# Designing a nanobody against a pilus formation protein

The target is a bacterial protein annotated as containing a pilus formation protein N-terminal domain, and the sequence here may cover just one domain. Its binding site lies mostly on β-strands, with help from nearby loops.

Target sequence: MNFLLMLGLILSPVGLSKSAKTYLMDEKTMALVRVGTGHSTVLSFPSKPQKVVLGNKGLFGVEYIENDLAITSLKGSSRSNLFVYLEKERFGFDLVGEAGSGDEIIFVKRKVGPHEAKH

Starting nanobody (VHH): QVQLVESGGGLVQAGGSLRLSCTASGYGASGASRAWYRQAPGKERELVAAILLLGLTKYADSVKGRFTISRDNTKNTVSLQMDSLKPEDTAVYYCNASTIDSDTGLPKDFWGQGTQVTVSS

Modelled complex:
Amino acid sequence: MNFLLMLGLILSPVGLSKSAKTYLMDEKTMALVRVGTGHSTVLSFPSKPQKVVLGNKGLFGVEYIENDLAITSLKGSSRSNLFVYLEKERFGFDLVGEAGSGDEIIFVKRKVGPHEAKH
Amino acid sequence: QVQLVESGGGLVQAGGSLRLSCTASGYGASGASRAWYRQAPGKERELVAAILLLGLTKYADSVKGRFTISRDNTKNTVSLQMDSLKPEDTAVYYCNASTIDSDTGLPKDFWGQGTQVTVSS
Repeated sequence: MNFLLMLGLILSPVGLSKSAKTYLMDEKTMALVRVGTGHSTVLSFPSKPQKVVLGNKGLFGVEYIENDLAITSLKGSSRSNLFVYLEKERFGFDLVGEAGSGDEIIFVKRKVGPHEAKH
Repeated sequence: QVQLVESGGGLVQAGGSLRLSCTASGYGASGASRAWYRQAPGKERELVAAILLLGLTKYADSVKGRFTISRDNTKNTVSLQMDSLKPEDTAVYYCNASTIDSDTGLPKDFWGQGTQVTVSS
């Protein structure tokens, strides 16, 4: 057994982007997004958002750059929903403002699922 | 309607510096995210640097450590300090303002006319 090799696996960069996440979503998914007070969380979409609907504009700020939305918590201990429409689909999120850093970057990808009627 | 005016482009030798400036005016200008893009001949326009209203910044990997974006919200001005310039930085630089309409939720982008930056070897 090579002990040094086991240490190398423990030190591997599995957590290199530990604040980065990938969400596989469809229109039925409401995904949790944690936004740290005084921090921003980036939602990265596969294409440019066409429409953004924020449930409580007094609690969260939303800005965009290309395919990214930056979400900032304006007040501590807050909650809101957020809907982001791409060309033909909608993604839904539950925003939670909290102490700490929150999520940093979330990549949103379309869930590949059964959209078929059998036959 | 947001109007953007760029300045500060020009010709500079490699290793030199330039400072671009962009002043925004019109309804909605003070609440917009601001950015610089560039487009070299025959290439697609690319993001160079962005600065959000609350100060979060984003840089293209090719300019990190060399370029600095800053904003002065009292003058609605965004600047791009470009140091250690390289010939590959040669492009037309465009100022951008990006906003989300609070009534409709629609993203809107506004662009300046562009300013040429040429870096000679």

Both chains are numbered sequentially, without an antibody numbering scheme. All structures and binding changes here are computed from modelled interfaces rather than measured.

The site mixes the target's nonpolar V52, V62 and I65 and aromatic Y64 with charged residues. The binder's CDR2 covers target E63 and I65, while CDR3 lies against target Y64 and the strand from Q50 to V52. Binder K58 and D109 form salt bridges with target D68 and K48, respectively, and framework residues Y37 and L47 meet target E66.

Each mutant is made from, and compared with, the best binder so far, called the incumbent.

## L53F

In CDR2, L53 hydrogen-bonds through its backbone to target E63. Replacement with phenylalanine leaves predicted binding about level, and the incumbent stays. The ring rests against E63 and the bond survives, as one might expect of a main-chain interaction.

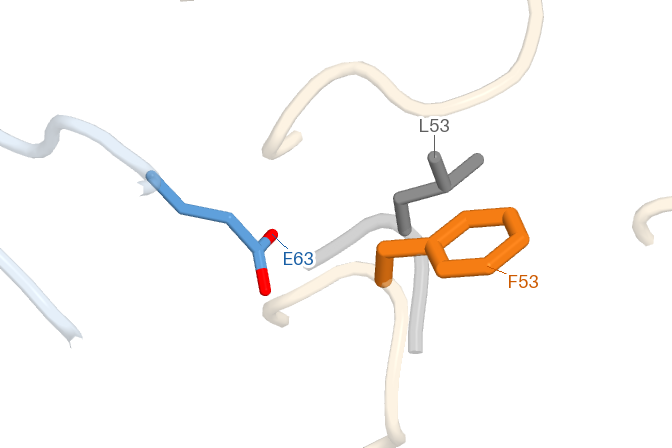
L53F beside target E63, with the old side chain in gray, the new in orange and the target in blue. Only one of the repeated predictions is pictured each time, with dashes for its possible hydrogen bonds; some don't hold up in repeat predictions, and the text doesn't count them.

## L52F

The neighboring L52, here changed to phenylalanine, lies against target E63 and I65. The result is a predicted gain, and this mutant becomes the incumbent. F52 keeps those contacts and also reaches target Y64 and A70. The broader ring probably covers nonpolar surface that leucine leaves open.

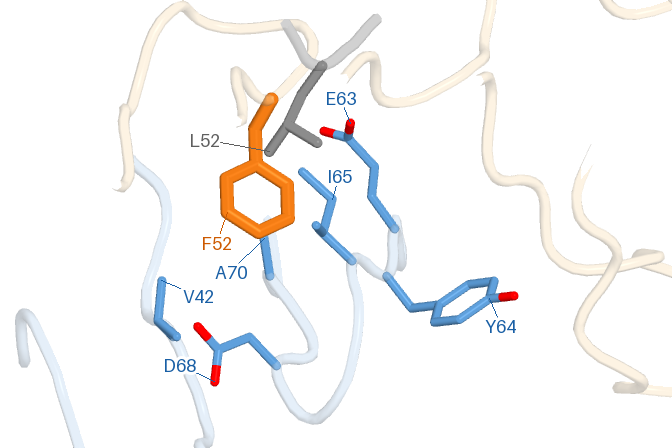
L52F among target V42, E63, Y64, I65, D68 and A70.

## S33V, A50Y and I51W

In CDR1, S33 hydrogen-bonds to target E63 and touches I65. In CDR2, A50 rests on the same I65, and I51 only grazes it. Enlarging all three gives a large predicted loss, and the mutant is dropped. The model finds no reliable bound arrangement. Crowding around target I65 is plausible, but no single replacement can be blamed.

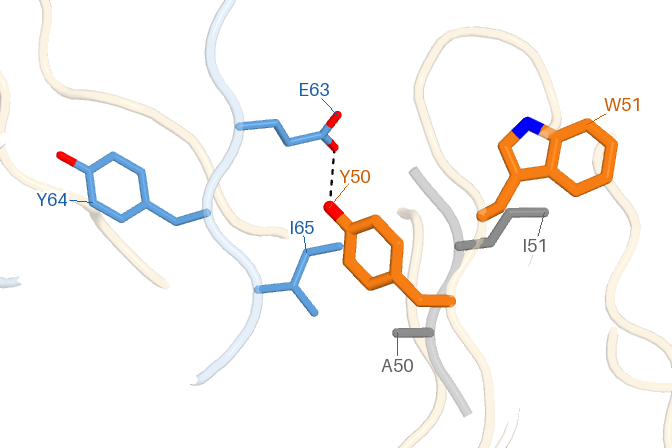
A50Y and I51W with target E63, Y64 and I65.

## A50F

This mutant changes only A50, exchanging its methyl group against target I65 for an aromatic side chain. It ranks lower, so alanine stays. F50 still touches I65, but binder I100 loses contact with target V62, and binder D109 loses its hydrogen bond to target Y64. Extra bulk in CDR2 seems to disturb the seating of CDR3.

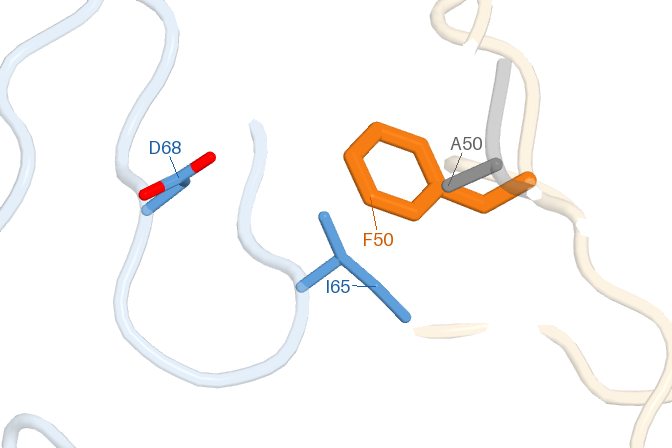
A50F near target I65 and D68.

## T99Y

In CDR3, T99 makes only glancing contact with target Y64. With tyrosine here, the ranking hardly moves and the incumbent is kept. The new residue is just as marginal, which suggests that its side chain points away from the interface.

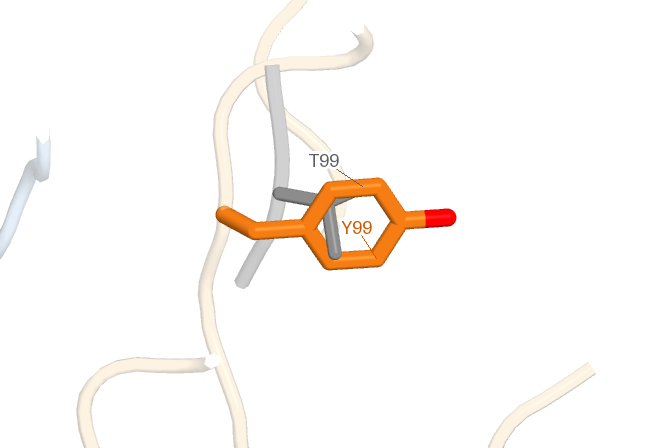
T99Y, with no target residue near enough to draw.

## S98F, T99V and I100T

Three consecutive CDR3 residues change. S98 rests on target Y64, T99 brushes it, and I100 nestles among target V52, V62, E63 and Y64. By the model, this mutant is far less likely to bind, and it is discarded. No convincing complex emerges. A ring at 98 may clash, and threonine at 100 may cover the nonpolar patch poorly, but these effects cannot be separated.

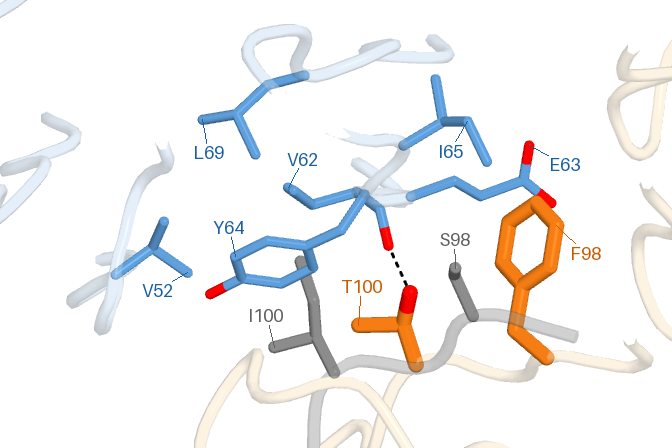
I100T and S98F with target V52, V62, E63, Y64, I65 and L69.

## S33A, I51G and K58Y

Binder S33 contacts target E63 and I65, binder I51 skims I65, and K58 in CDR2 pairs with target D68. Together the replacements are predicted to diminish binding, and none is kept.

None of the new residues holds a steady target contact. Instead, framework Y37 and L47 meet target I65, and binder L54 meets target G38, indicating a shifted pose. Losing the salt bridge or loosening the backbone with glycine could contribute.

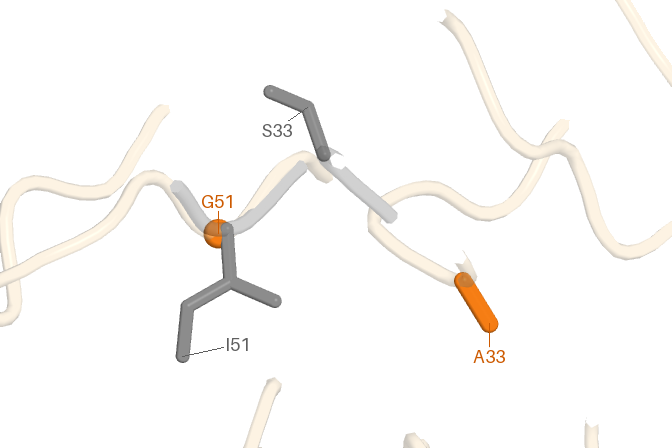
S33A and I51G, with the old binder laid onto the new pose and no target residue within drawing range.

## T99W

Tryptophan now replaces binder T99 at the fringe of target Y64. Predicted binding is essentially unchanged, so threonine remains. Even this large ring hardly engages the target. Elsewhere, binder S98 gains a hydrogen bond to the backbone of target Y64, while binder I100 slips off target V62.

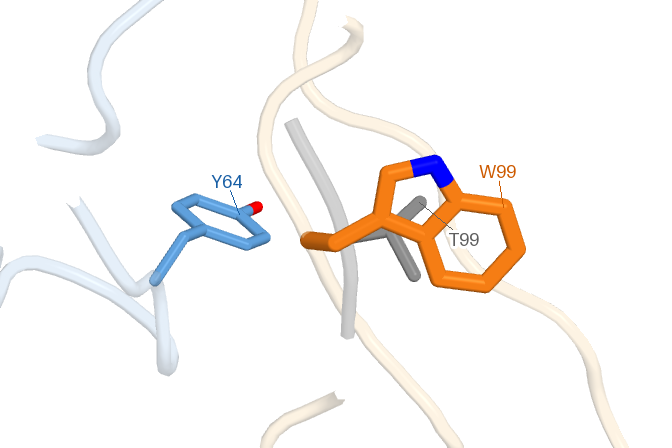
T99W near target Y64.

## S33A

On its own, S33A removes the hydroxyl from a CDR1 residue that bonds to target E63 and touches I65. The mutant ranks about even and is not adopted. Alanine sits against both target residues, so the hydrogen bond appears dispensable. The earlier loss with S33A, I51G and K58Y therefore more likely reflects the other two replacements, or the combination.

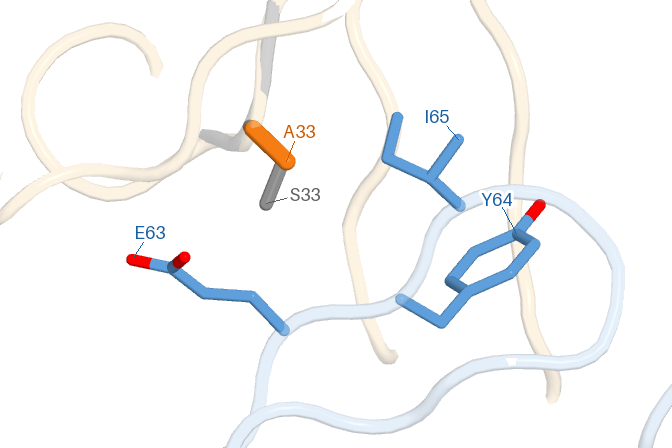
S33A with target E63, Y64 and I65, the old binder laid onto the new pose.

## L106P

In CDR3, L106 leans on target K51. Proline here ranks far lower and is rejected. The model cannot place this mutant on the target with confidence. Proline restricts the backbone and lacks an amide hydrogen, so it may distort the stretch where binder G105 pairs with target V52.

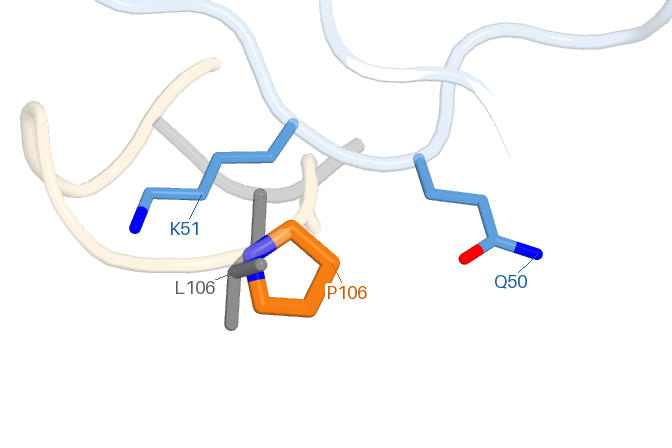
L106P beside target Q50 and K51.

## L53I

This replacement puts isoleucine at binder L53, whose main chain bonds to target E63. The prediction is much the same, and the incumbent stands. Like phenylalanine, isoleucine keeps the bond and adds contact with E63, suggesting that the backbone does the useful work.

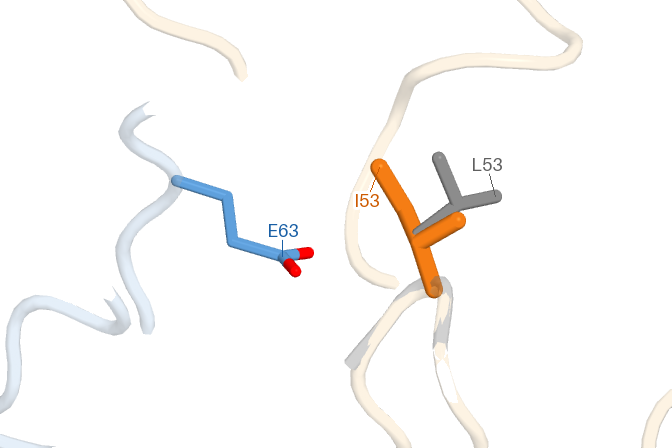
L53I beside target E63.

## T99V

Valine is a similarly shaped, nonpolar replacement for binder T99, which only brushes target Y64. There is no appreciable predicted change, and it is not kept. The contact stays faint. This points toward S98F, I100T or the combination as the cause of the earlier CDR3 triple mutant's loss.

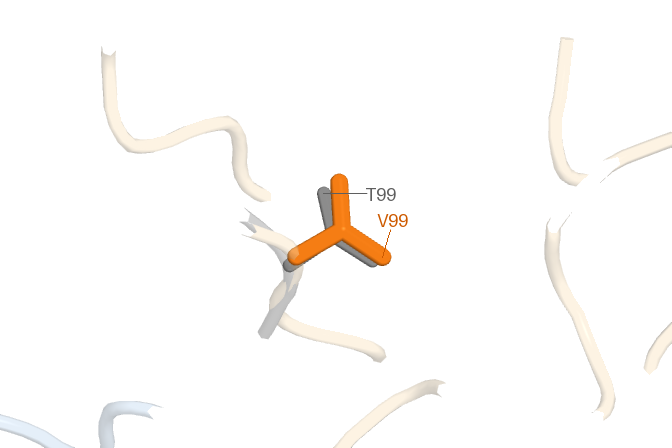
T99V, with no target residue close enough to show.

## P107A

In CDR3, P107 lies against target Q50 and Y64. Alanine is predicted to boost binding, and this mutant becomes the incumbent, carrying L52F with it.

A107 keeps both contacts and adds a main-chain hydrogen bond with the backbone of target Q50. The backbone of binder K108 also bonds to target Y64. Removing the proline ring frees an amide hydrogen, which probably lets CDR3 extend its pairing along the target strand.

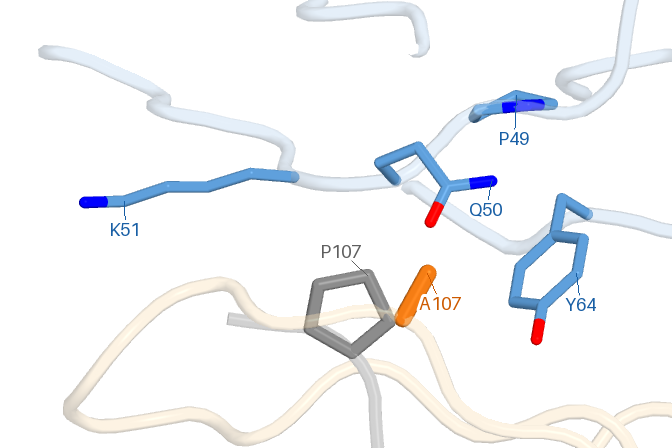
P107A with target P49, Q50, K51 and Y64.

## A50F alongside P107A

Binder A50, still against target I65, is replaced with phenylalanine in the new incumbent. The outcome is again a predicted loss, and alanine is retained. F50 touches target F3 as well as I65, but binder S33 loses its contact with I65. In both backgrounds, the ring seems to fit only by displacing other parts of the binder.

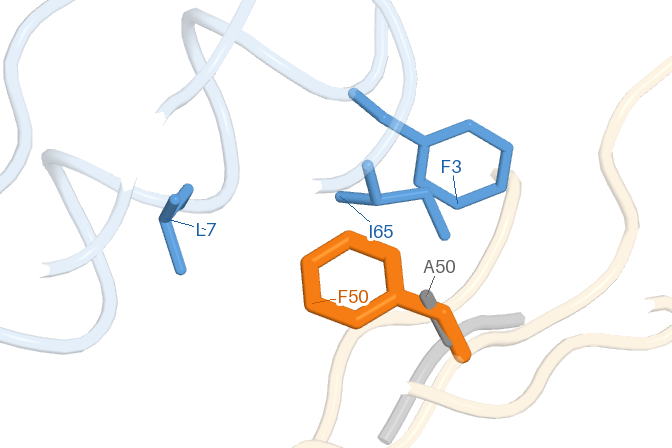
A50F with target F3, L7 and I65.

## L56F

In CDR2, L56 lightly contacts target S40 and V42. Phenylalanine ranks about the same and is not carried forward. It settles against S40, while binder F52 loses touch with target Y64, so the changes may offset each other.

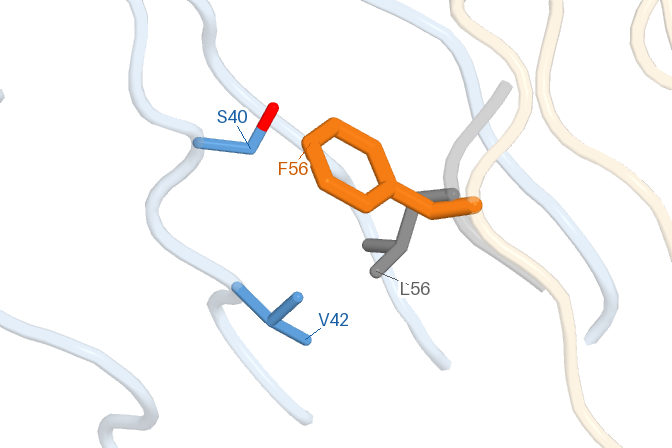
L56F near target S40 and V42.

## S98T

Threonine adds a methyl group to binder S98, which sits against target Y64. The mutant is much less likely to bind, by the model, and serine stays. T98 keeps the contact and even hydrogen-bonds to the Y64 backbone, so the contacts do not explain the loss. The position may have little room for anything larger than serine.

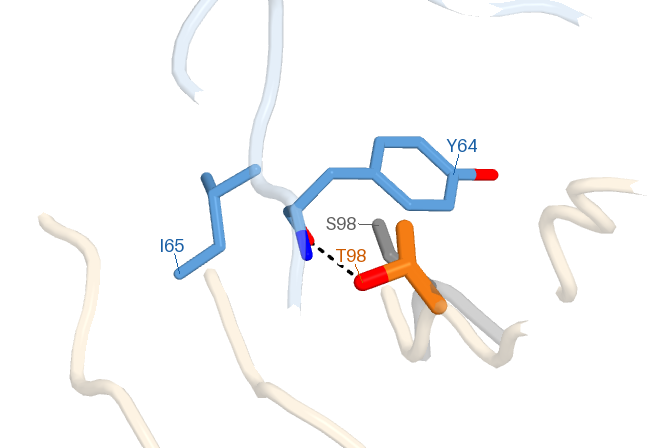
S98T beside target Y64 and I65.

## L54S, S98D and D109E

In CDR2, L54 touches target T72. In CDR3, S98 rests on target Y64, while D109 hydrogen-bonds to that tyrosine and pairs with target K48. These replacements bring a large predicted loss and are set aside.

S54 hydrogen-bonds to target S40, binder L53 gains contact with target E63, and D98 stays against target Y64. E109 keeps the salt bridge but loses the hydrogen bond. That missing bond, or a larger, charged residue at 98, could be costly, though neither is tested alone.

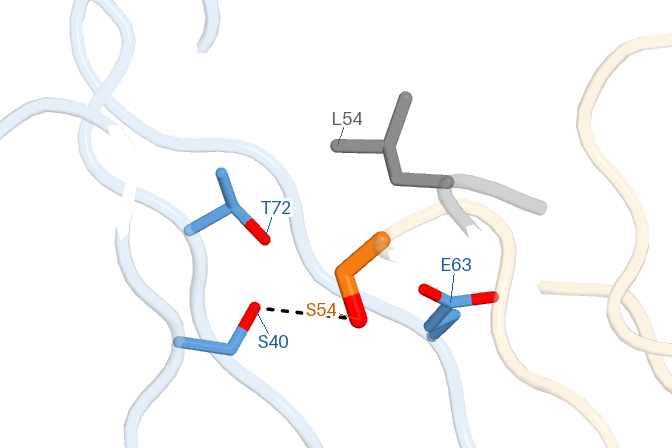
L54S with target S40, E63 and T72.

## R34M, L54R and G105D

In CDR1, R34 scarcely reaches target I65. Binder L54 rests on target T72, and G105 in CDR3 pairs backbone to backbone with target V52. The mutant ranks higher, and all three replacements enter the incumbent.

M34 remains peripheral. R54 keeps the T72 contact and bonds through its backbone to target E63, although binder I100 loses contact with E63. D105 preserves the backbone pairing, lies against target K51, V52 and V53, and forms a salt bridge with target K57. That charge pair is a plausible source of the gain, but the credit belongs to the set.

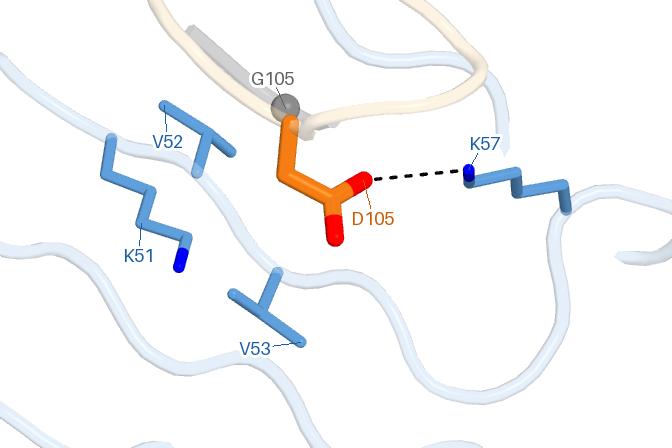
G105D with target K51, V52, V53 and K57.

## S98L, I100N and T104W

Within CDR3, S98 meets target Y64, I100 covers target V52, V62 and Y64, and T104 grazes target K51. The replacements are predicted to diminish binding sharply, and the incumbent is unchanged. There is no dependable model of the complex to inspect. Bulk at 98 and a polar amide on the nonpolar patch are reasonable suspects, and the tryptophan's role is unknown.

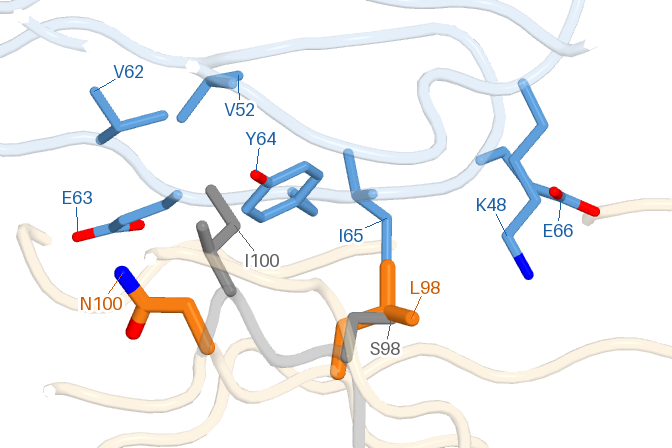
I100N and S98L with target K48, V52 and the stretch from V62 to E66.

## The resulting design

The best design carries R34M, L52F, L54R, G105D and P107A. It ranks far higher than the starting nanobody, and its interface is predicted with confidence.

Final sequence: QVQLVESGGGLVQAGGSLRLSCTASGYGASGASMAWYRQAPGKERELVAAIFLRGLTKYADSVKGRFTISRDNTKNTVSLQMDSLKPEDTAVYYCNASTIDSDTDLAKDFWGQGTQVTVSS

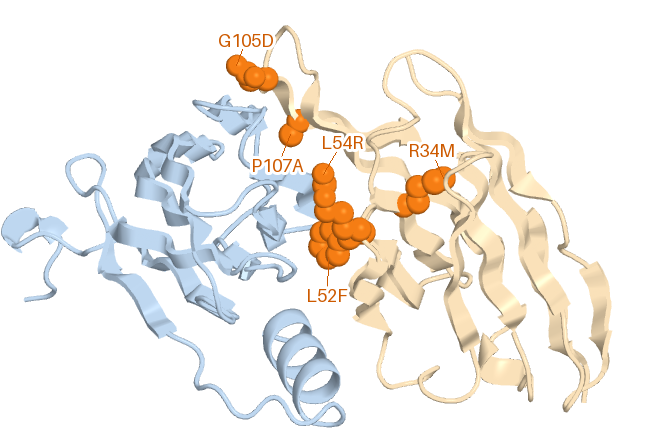
The final complex, with the target in pale blue, the binder in pale orange and side chains that differ from the start as orange spheres.

## What this target wants from a binder

The predictions favor nonpolar cover over the target strand from V62 to I65. An aromatic ring at binder position 52 does better than leucine, and binder I100 covers target V52, V62 and Y64. Polar replacements at 100 appear only in poorly ranked combinations, so keeping it hydrophobic is prudent, though not separately tested.

They also favor a CDR3 backbone free to pair with target Q50 and V52. Alanine suits binder position 107, and proline is best avoided at both 106 and 107. Around this core, the best design matches charges: binder K58, D105 and D109 face target D68, K57 and K48, respectively, with D109 also bonding to target Y64. The separate worth of each pair remains uncertain.

Finally, the model prefers small residues at binder positions 50 and 98: alanine against target I65 and serine against target Y64. Aromatic bulk at 50 is disfavored, as is even threonine at 98. Binder positions 33, 53, 56 and 99 tolerate the single replacements tried but offer no clear predicted gain, even where a new contact appears.